Interface edits in a nanobody designed against a Gemmobacter anti-sigma factor antagonist

Target, an anti-sigma factor antagonist from Gemmobacter: MHFATHILNGITFVTPDAARLDASTAPALREMLVGCLDAGAQSVVLDLTGVTFLDSSALGALIAAAKRAGRNGPFAVCGVQPAVARLFALTHMDRVFTVHPSKAEALARSTA

Starting binder, a nanobody of 112 residues: EVQLVESGGGLVQAGGSLRLSCVASGITSSLNFMAWYRQPPGNERDWVATIVQDFTNYADSVKGRFTVSRDNAKNTLYLQMNSLEPEDTATYYCWDFGSEIWGQGTLVTVSS

This is the structural model for those sequences.
Amino acid sequence: MHFATHILNGITFVTPDAARLDASTAPALREMLVGCLDAGAQSVVLDLTGVTFLDSSALGALIAAAKRAGRNGPFAVCGVQPAVARLFALTHMDRVFTVHPSKAEALARSTA
Amino acid sequence: EVQLVESGGGLVQAGGSLRLSCVASGITSSLNFMAWYRQPPGNERDWVATIVQDFTNYADSVKGRFTVSRDNAKNTLYLQMNSLEPEDTATYYCWDFGSEIWGQGTLVTVSS
């Protein structure tokens, strides 16, 4: 599993290169996200634009990042495809981490 | 095939406690991706709680009063309900995200 990272306006965007995030990728995903936060990134956004599937292991990785960031902390996701958006709605993940419809919205919200 | 059977409902006075059970059959993995819902009489089905791996998430109306747990040896998900209020009166359902099935429900009636 490989991640593209880049910084825009103080936000570290992390983009997975796979359409599916599952048990085989969840450890690497967690290490990448928690690692950015541990290194002191002021804001970390996971870009899910290319992701069409998450299982419980991948969702656990996102939860781990949210717990590391703390309540109202600097971790969010963006670019959520319909299937993943439905999963987040049904599991109420908006209570755990911030979900933005797009990268542009994540940038706009973080400057406001 | 997957089946979910809820039990433990009944009539209880306000301030009382009940423990609901959801016994799963046909599931070969742990109870890692499940939820509790409830349907008050004449109303829509409302989310109560979700369990993802070892993480639990609760609706605001039940947080601090309800606790989800599981016993993998018995293939059973539990909902411990304390400090029950008349507004908790509903049919309670468990839901398995993996198989996308509901149980039959168990009725809880909380009298004032």

The site was largely helical. On the target, Leu59, Ile63, Leu87, Leu90 and Val96 offered nonpolar surface alongside the polar Ser56, Thr91, His92 and Arg95. The binder met it with all three complementarity-determining regions (CDRs) and with framework residues Trp47 and Asp60. Numbering is sequential along each chain and follows no antibody scheme.

All structures and outcomes here are computed predictions, plausible but untested by experiment. Each round was built on, and compared with, the best design so far, called the parent.

Round 1 introduced T50S+F97W. Binder Thr50, in CDR2, had rested against target Thr91, and Phe97, in CDR3, against target Leu90 and Thr91. In the model, the pair seemed highly unfavorable to binding and was dropped. The variant could not be placed reliably on the target. A lost methyl group or an oversized indole ring may have been responsible.

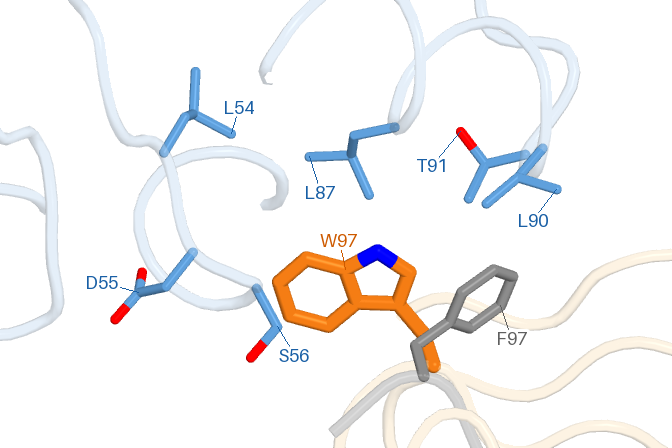
F97W, with the old side chain gray, the new one orange and target residues, including Leu87, Leu90 and Thr91, blue. Throughout, dashed lines are the polar contacts of just the one model drawn; only those that persist from model to model count as bonds in the text.

Round 2 made E100G in CDR3, where the glutamate had no lasting contact with the target. The predicted consequence for complex formation was a large loss, and the parent stood. No dependable binding geometry emerged. Direct contacts did not explain this, although losing the charge or making the loop more flexible might have mattered.

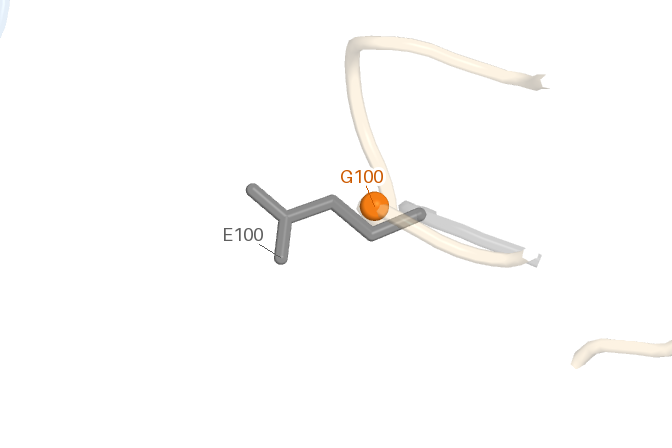
E100G, with no target residue near enough to be drawn.

Round 3 altered CDR1 by F33Q, replacing a ring that lay against target Ser56, Leu59, Leu87 and Thr91. The binder's modelled grip was greatly loosened, and the edit was discarded. The complex no longer had a well-defined arrangement, probably because a polar amide was a poor partner for the target's leucines.

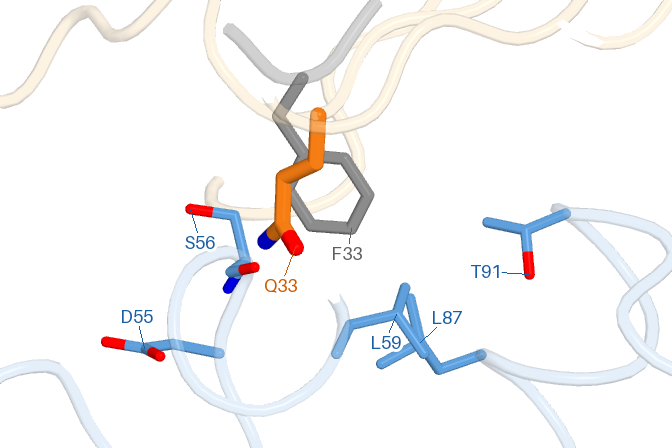
F33Q beside target Ser56, Leu59, Leu87 and Thr91.

Round 4 concerned A59W, at a CDR2 alanine that only grazed target Arg95. The edit tended to leave predicted binding alone and was not kept. The tryptophan lay against that arginine, but the backbone of binder Tyr58 lost its hydrogen bond to the same residue, so the two changes may have cancelled.

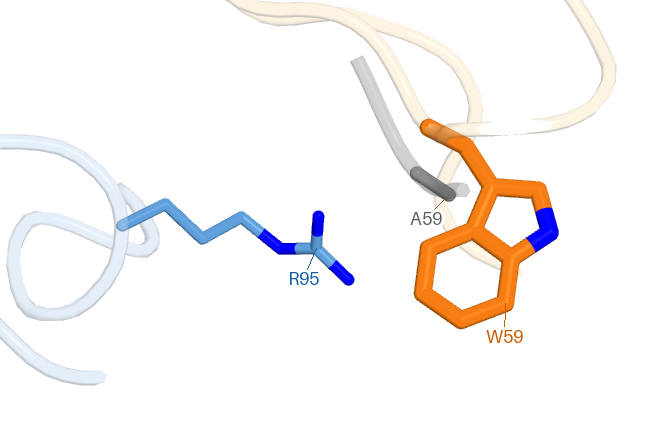
A59W beside target Arg95.

Round 5 combined V52F+Q53L in CDR2. The valine had contacted target Ser56, Leu59 and Ile63, and the glutamine had hydrogen-bonded to that serine. There was reason to expect much weaker binding, and the parent remained. The variant's placement was uncertain. Phenylalanine may have crowded the target helix, and leucine could not supply the hydrogen bond.

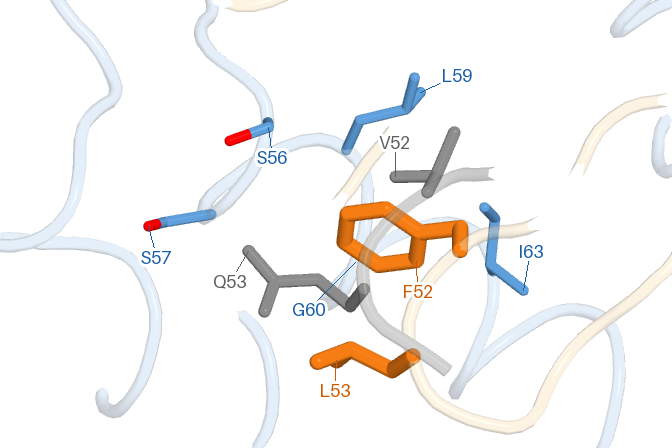
V52F+Q53L with target Ser56, Ser57, Leu59, Gly60 and Ile63.

Round 6 made F97L, replacing the CDR3 ring that met target Leu90 and Thr91. It seemed inconsequential for predicted binding and was not carried forward. Leucine reached the same partners, while binder Trp95 gained contact with target Leu90 and binder Phe33 lost target Thr91. An aromatic ring was apparently dispensable at position 97.

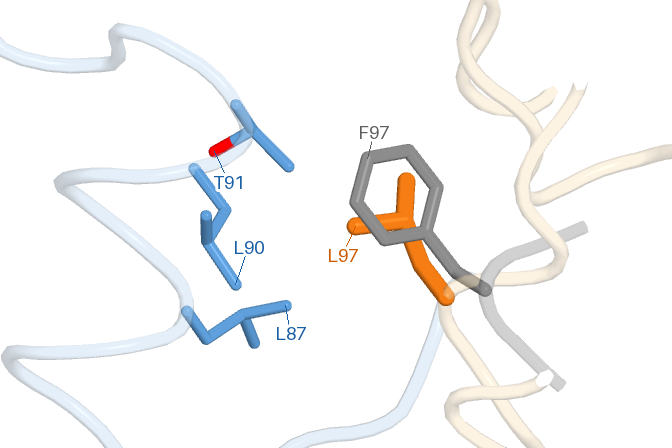
F97L near target Leu87, Leu90 and Thr91.

Round 7 introduced N57L+E100D. Binder Asn57, in CDR2, had hydrogen-bonded to the backbone of target His92, while binder Glu100 had no steady partner. The computed consequence was a gain in binding, and the variant became the parent. The leucine settled against target His92, Arg95 and Val96, and the aspartate formed a salt bridge with target Arg86. Binder Thr50 gained a hydrogen bond to the backbone of target Thr91, and binder Trp95 met target Leu90 and Thr91, although binder Val52, Tyr58 and Phe97 gave up contacts. Nonpolar burial, charge pairing or both could have accounted for the gain.

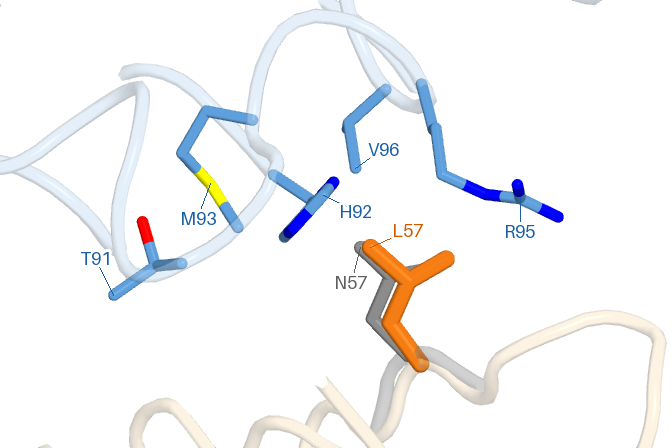
N57L among target Thr91, His92, Met93, Arg95 and Val96.

Round 8 altered CDR2 by T50L+L57E. The threonine had touched target Thr91 and bonded to its backbone, and the leucine had covered target His92, Arg95 and Val96. The predicted grip became far looser, and neither edit was retained. No reliable complex was obtained. Any attraction between glutamate and the nearby arginine apparently failed to offset the lost hydrogen bond and altered packing.

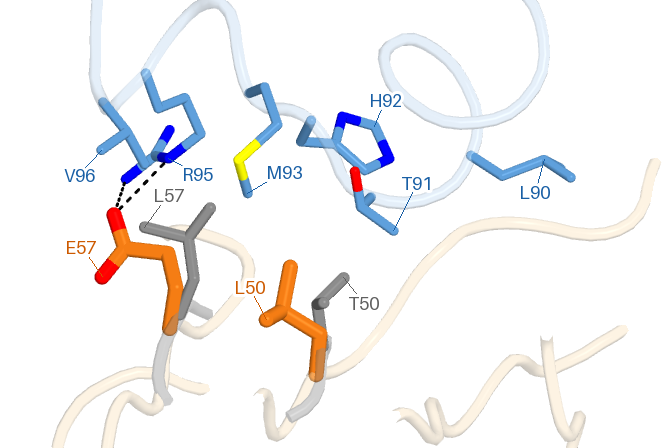
T50L+L57E with target Thr91, His92, Arg95 and Val96.

Round 9 concerned L57S alone, again removing the leucine from target His92, Arg95 and Val96. It worsened predicted binding sharply and was discarded. The binder found no convincing position, suggesting that serine was too small and polar to cover this patch.

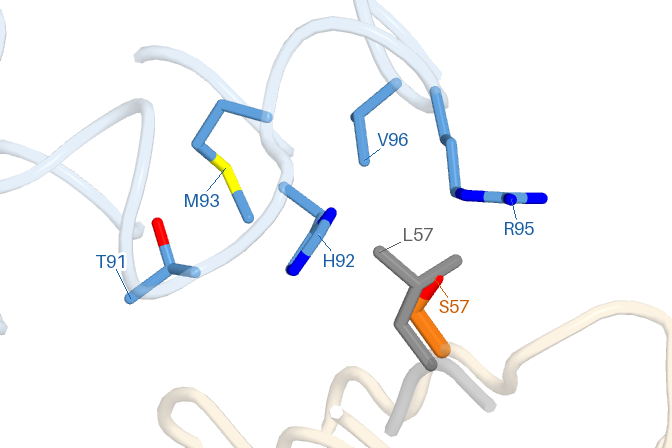
L57S near target His92, Met93, Arg95 and Val96.

Round 10 combined V52D+D100F. The valine had leaned on target Leu59 and Ile63, and the aspartate had paired with target Arg86. There was reason to expect far weaker binding, so the parent stood. No trustworthy contacts could be assigned. Putting a charge against nonpolar surface and removing a salt bridge were both plausible costs.

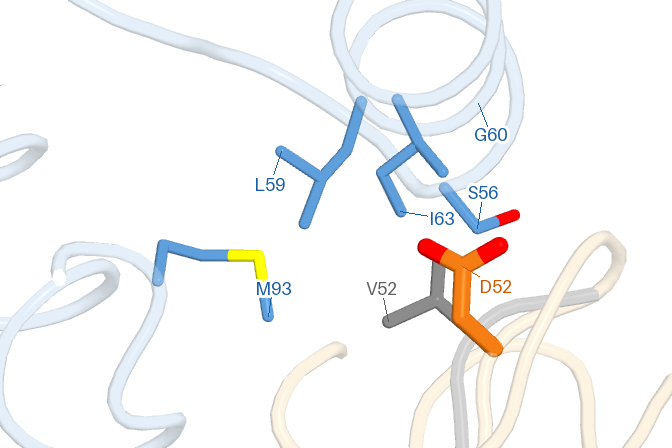
V52D, overlaid on the parent's pose, with target Ser56, Leu59, Ile63 and Met93.

Round 11 made Q53R+F97A. In this parent, the glutamine only brushed target Ser56 and Ser57, and the phenylalanine rested on target Leu87. The pair seemed highly favorable to modelled binding and gave the new parent. Arginine lay along both serines and hydrogen-bonded to target Ser57. Alanine scarcely reached target Leu87, but binder Trp95 now contacted it, and binder Tyr37 met target Leu90. The longer reach at position 53 or the room freed at 97 may have helped, but neither edit was tested alone.

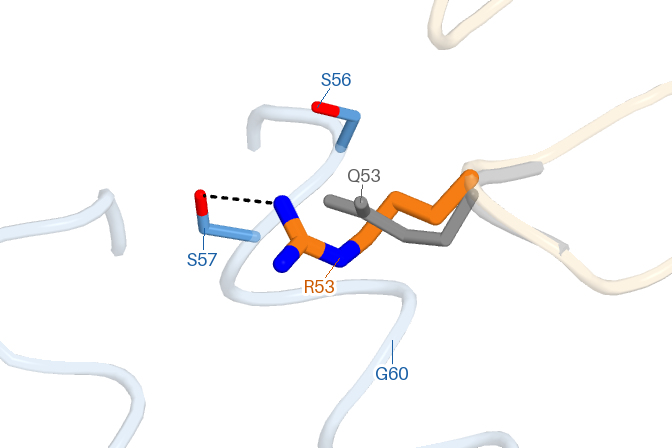
Q53R beside target Ser56, Ser57 and Gly60.

Round 12 introduced F33L, where the CDR1 ring had spanned target Asp55, Ser56, Leu59, Leu87 and Thr91. The predicted consequence for complex formation was a gain, and the edit joined the parent. Leucine retained target Ser56, Leu59 and Leu87, while the packing just acquired by binder Tyr37 and Trp95 disappeared. The contacts alone did not explain the gain, though a smaller nonpolar side chain may have fitted more comfortably.

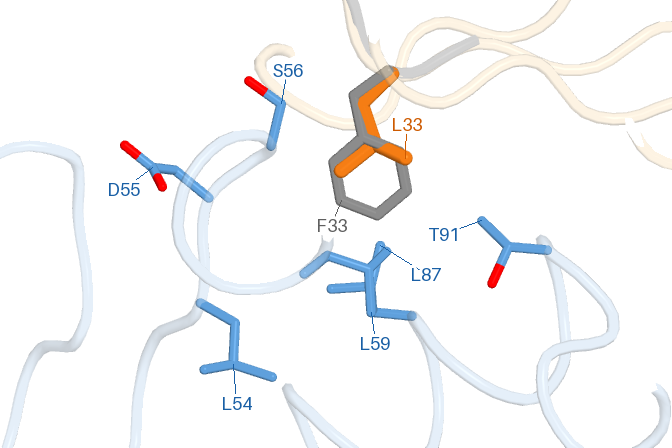
F33L among target Asp55, Ser56, Leu59, Leu87 and Thr91.

Round 13 altered the binder by T50I+L57V, at the threonine bonded to target Thr91 and the leucine lying on target His92, Arg95 and Val96. Its computed grip slackened greatly, and the pair was dropped. The bound arrangement was unresolved. Isoleucine lacks threonine's hydroxyl and valine is shorter than leucine, so either could have undermined the fit.

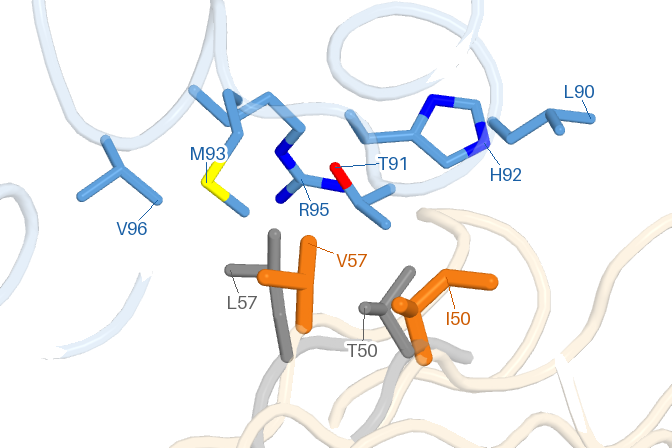
T50I+L57V with target Thr91, His92, Arg95 and Val96.

Round 14 concerned F55W+A97M. Binder Phe55, in CDR2, had covered target Ile63 and Val96, while the alanine just reached target Leu87. The pair worsened predicted binding substantially and was not kept. Tryptophan added target Met93 to its partners and methionine met target Leu90 and Thr91, but binder Leu33 lost target Ser56 and Leu59, and binder Trp95 lost target Thr91. The added bulk may have displaced more useful packing.

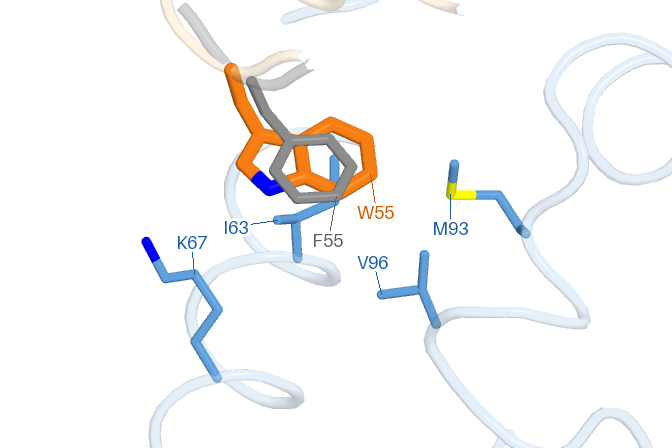
F55W near target Ile63, Lys67, Met93 and Val96.

Round 15 combined R53L+G98E. The arginine had touched target Ser56 and hydrogen-bonded to target Ser57, whereas the CDR3 glycine had no persistent contact. Binding was expected to be neither stronger nor weaker, and the parent stayed. Leucine skimmed target Ser56 and Gly60, glutamate found no steady partner, and binder Leu33 gained target Thr91. The arginine's hydrogen bond therefore appeared dispensable, at least in this combination.

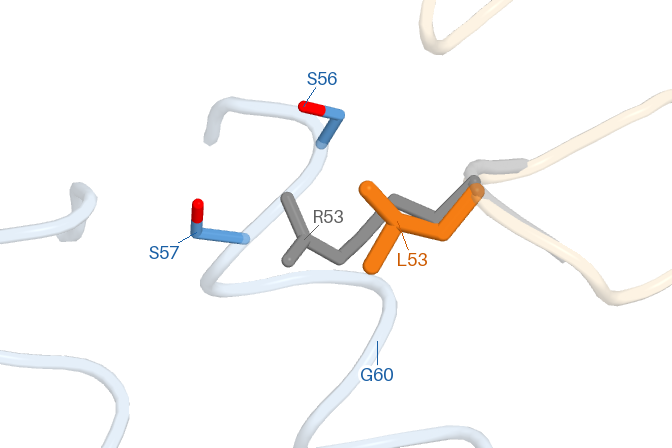
R53L beside target Ser56, Ser57 and Gly60.

Round 16 made L33H+R53K. The leucine had sat against target Ser56, Leu59 and Leu87, and the arginine had engaged target Ser56 and Ser57. The pair seemed very unfavorable to predicted binding and was discarded. Histidine kept the leucine's partners and added target Thr91, while lysine made only glancing contact with the serines. Burying a polar ring against leucines may have been costly, consistent with F33Q, although the lysine could also have contributed.

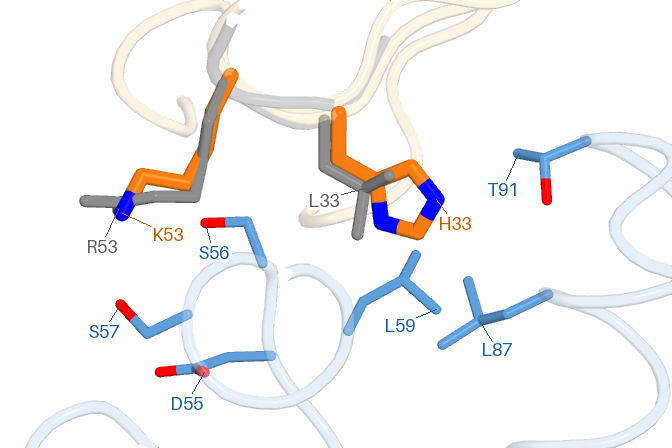
L33H+R53K with target Ser56, Ser57, Leu59, Leu87 and Thr91.

Round 17 introduced V52A, shortening the side chain that met target Leu59 and Ile63. The modelled consequence was a large loss of binding, and valine was retained. Alanine held no steady contact, binder Arg53 lost both target serines, and binder Leu33 exchanged target Ser56 for Thr91. The valine probably seated this part of CDR2 against the helix.

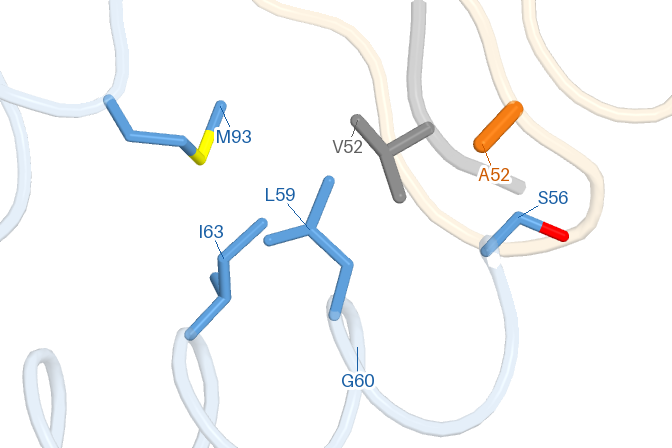
V52A near target Ser56, Leu59, Gly60 and Ile63.

Round 18 altered the binder by L57F, at the leucine contacting target His92, Arg95 and Val96. The predicted grip stayed about as it was, and the parent was kept. The ring lay on target Ile63, Met93 and Val96, while binder Phe55 lost target Val96 and binder Arg53 added packing against target Ser57. One nonpolar arrangement had apparently replaced another of similar value.

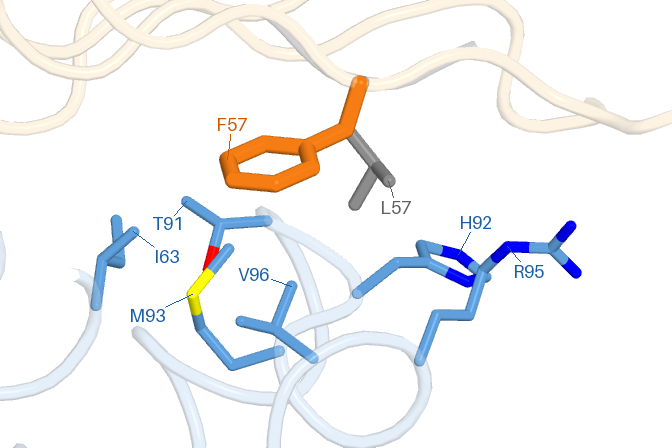
L57F among target Ile63, His92, Met93, Arg95 and Val96.

The best design overall arose in round 12, carried F33L+Q53R+N57L+F97A+E100D, and had a confidently modelled interface with far better predicted binding than the start.

Its sequence: EVQLVESGGGLVQAGGSLRLSCVASGITSSLNLMAWYRQPPGNERDWVATIVRDFTLYADSVKGRFTVSRDNAKNTLYLQMNSLEPEDTATYYCWDAGSDIWGQGTLVTVSS

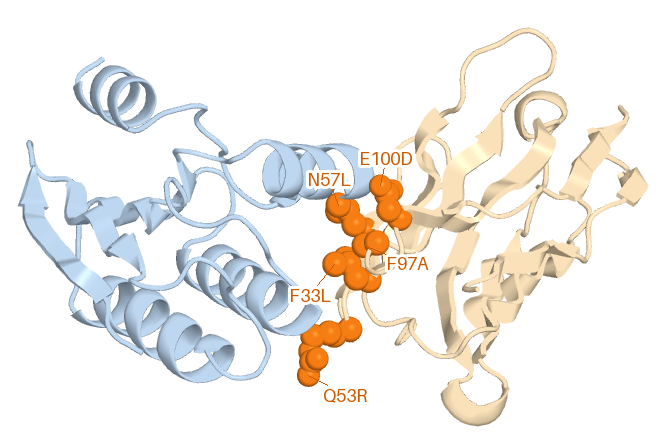
The whole final complex, with the target pale blue, the binder pale orange and side chains that differ from the start as orange spheres.

The predictions favored a binder with closely fitted nonpolar side chains: Leu33 against target Leu59 and Leu87, Val52 against target Leu59 and Ile63, Phe55 against target Ile63 and Val96, and leucine or phenylalanine at position 57 near target Val96. Binder Trp47 and Trp95 extended this packing around target His92 and Leu90, respectively. Among polar contacts, binder Tyr37 and Thr50 hydrogen-bonded to the backbone of target Leu90 and Thr91, and binder Asp60 and Asp100 paired with target Arg95 and Arg86. Binder Arg53 and Ala97 were favored together, although leucine at 53 did about as well when accompanied by G98E.

The predictions argued most directly against glutamine at binder position 33, alanine at 52, serine at 57 and glycine at 100. With less certainty, because the evidence came from paired edits, they also disfavored replacing Thr50, histidine at 33, a charge or ring at 52, and extra bulk at 55 and 97.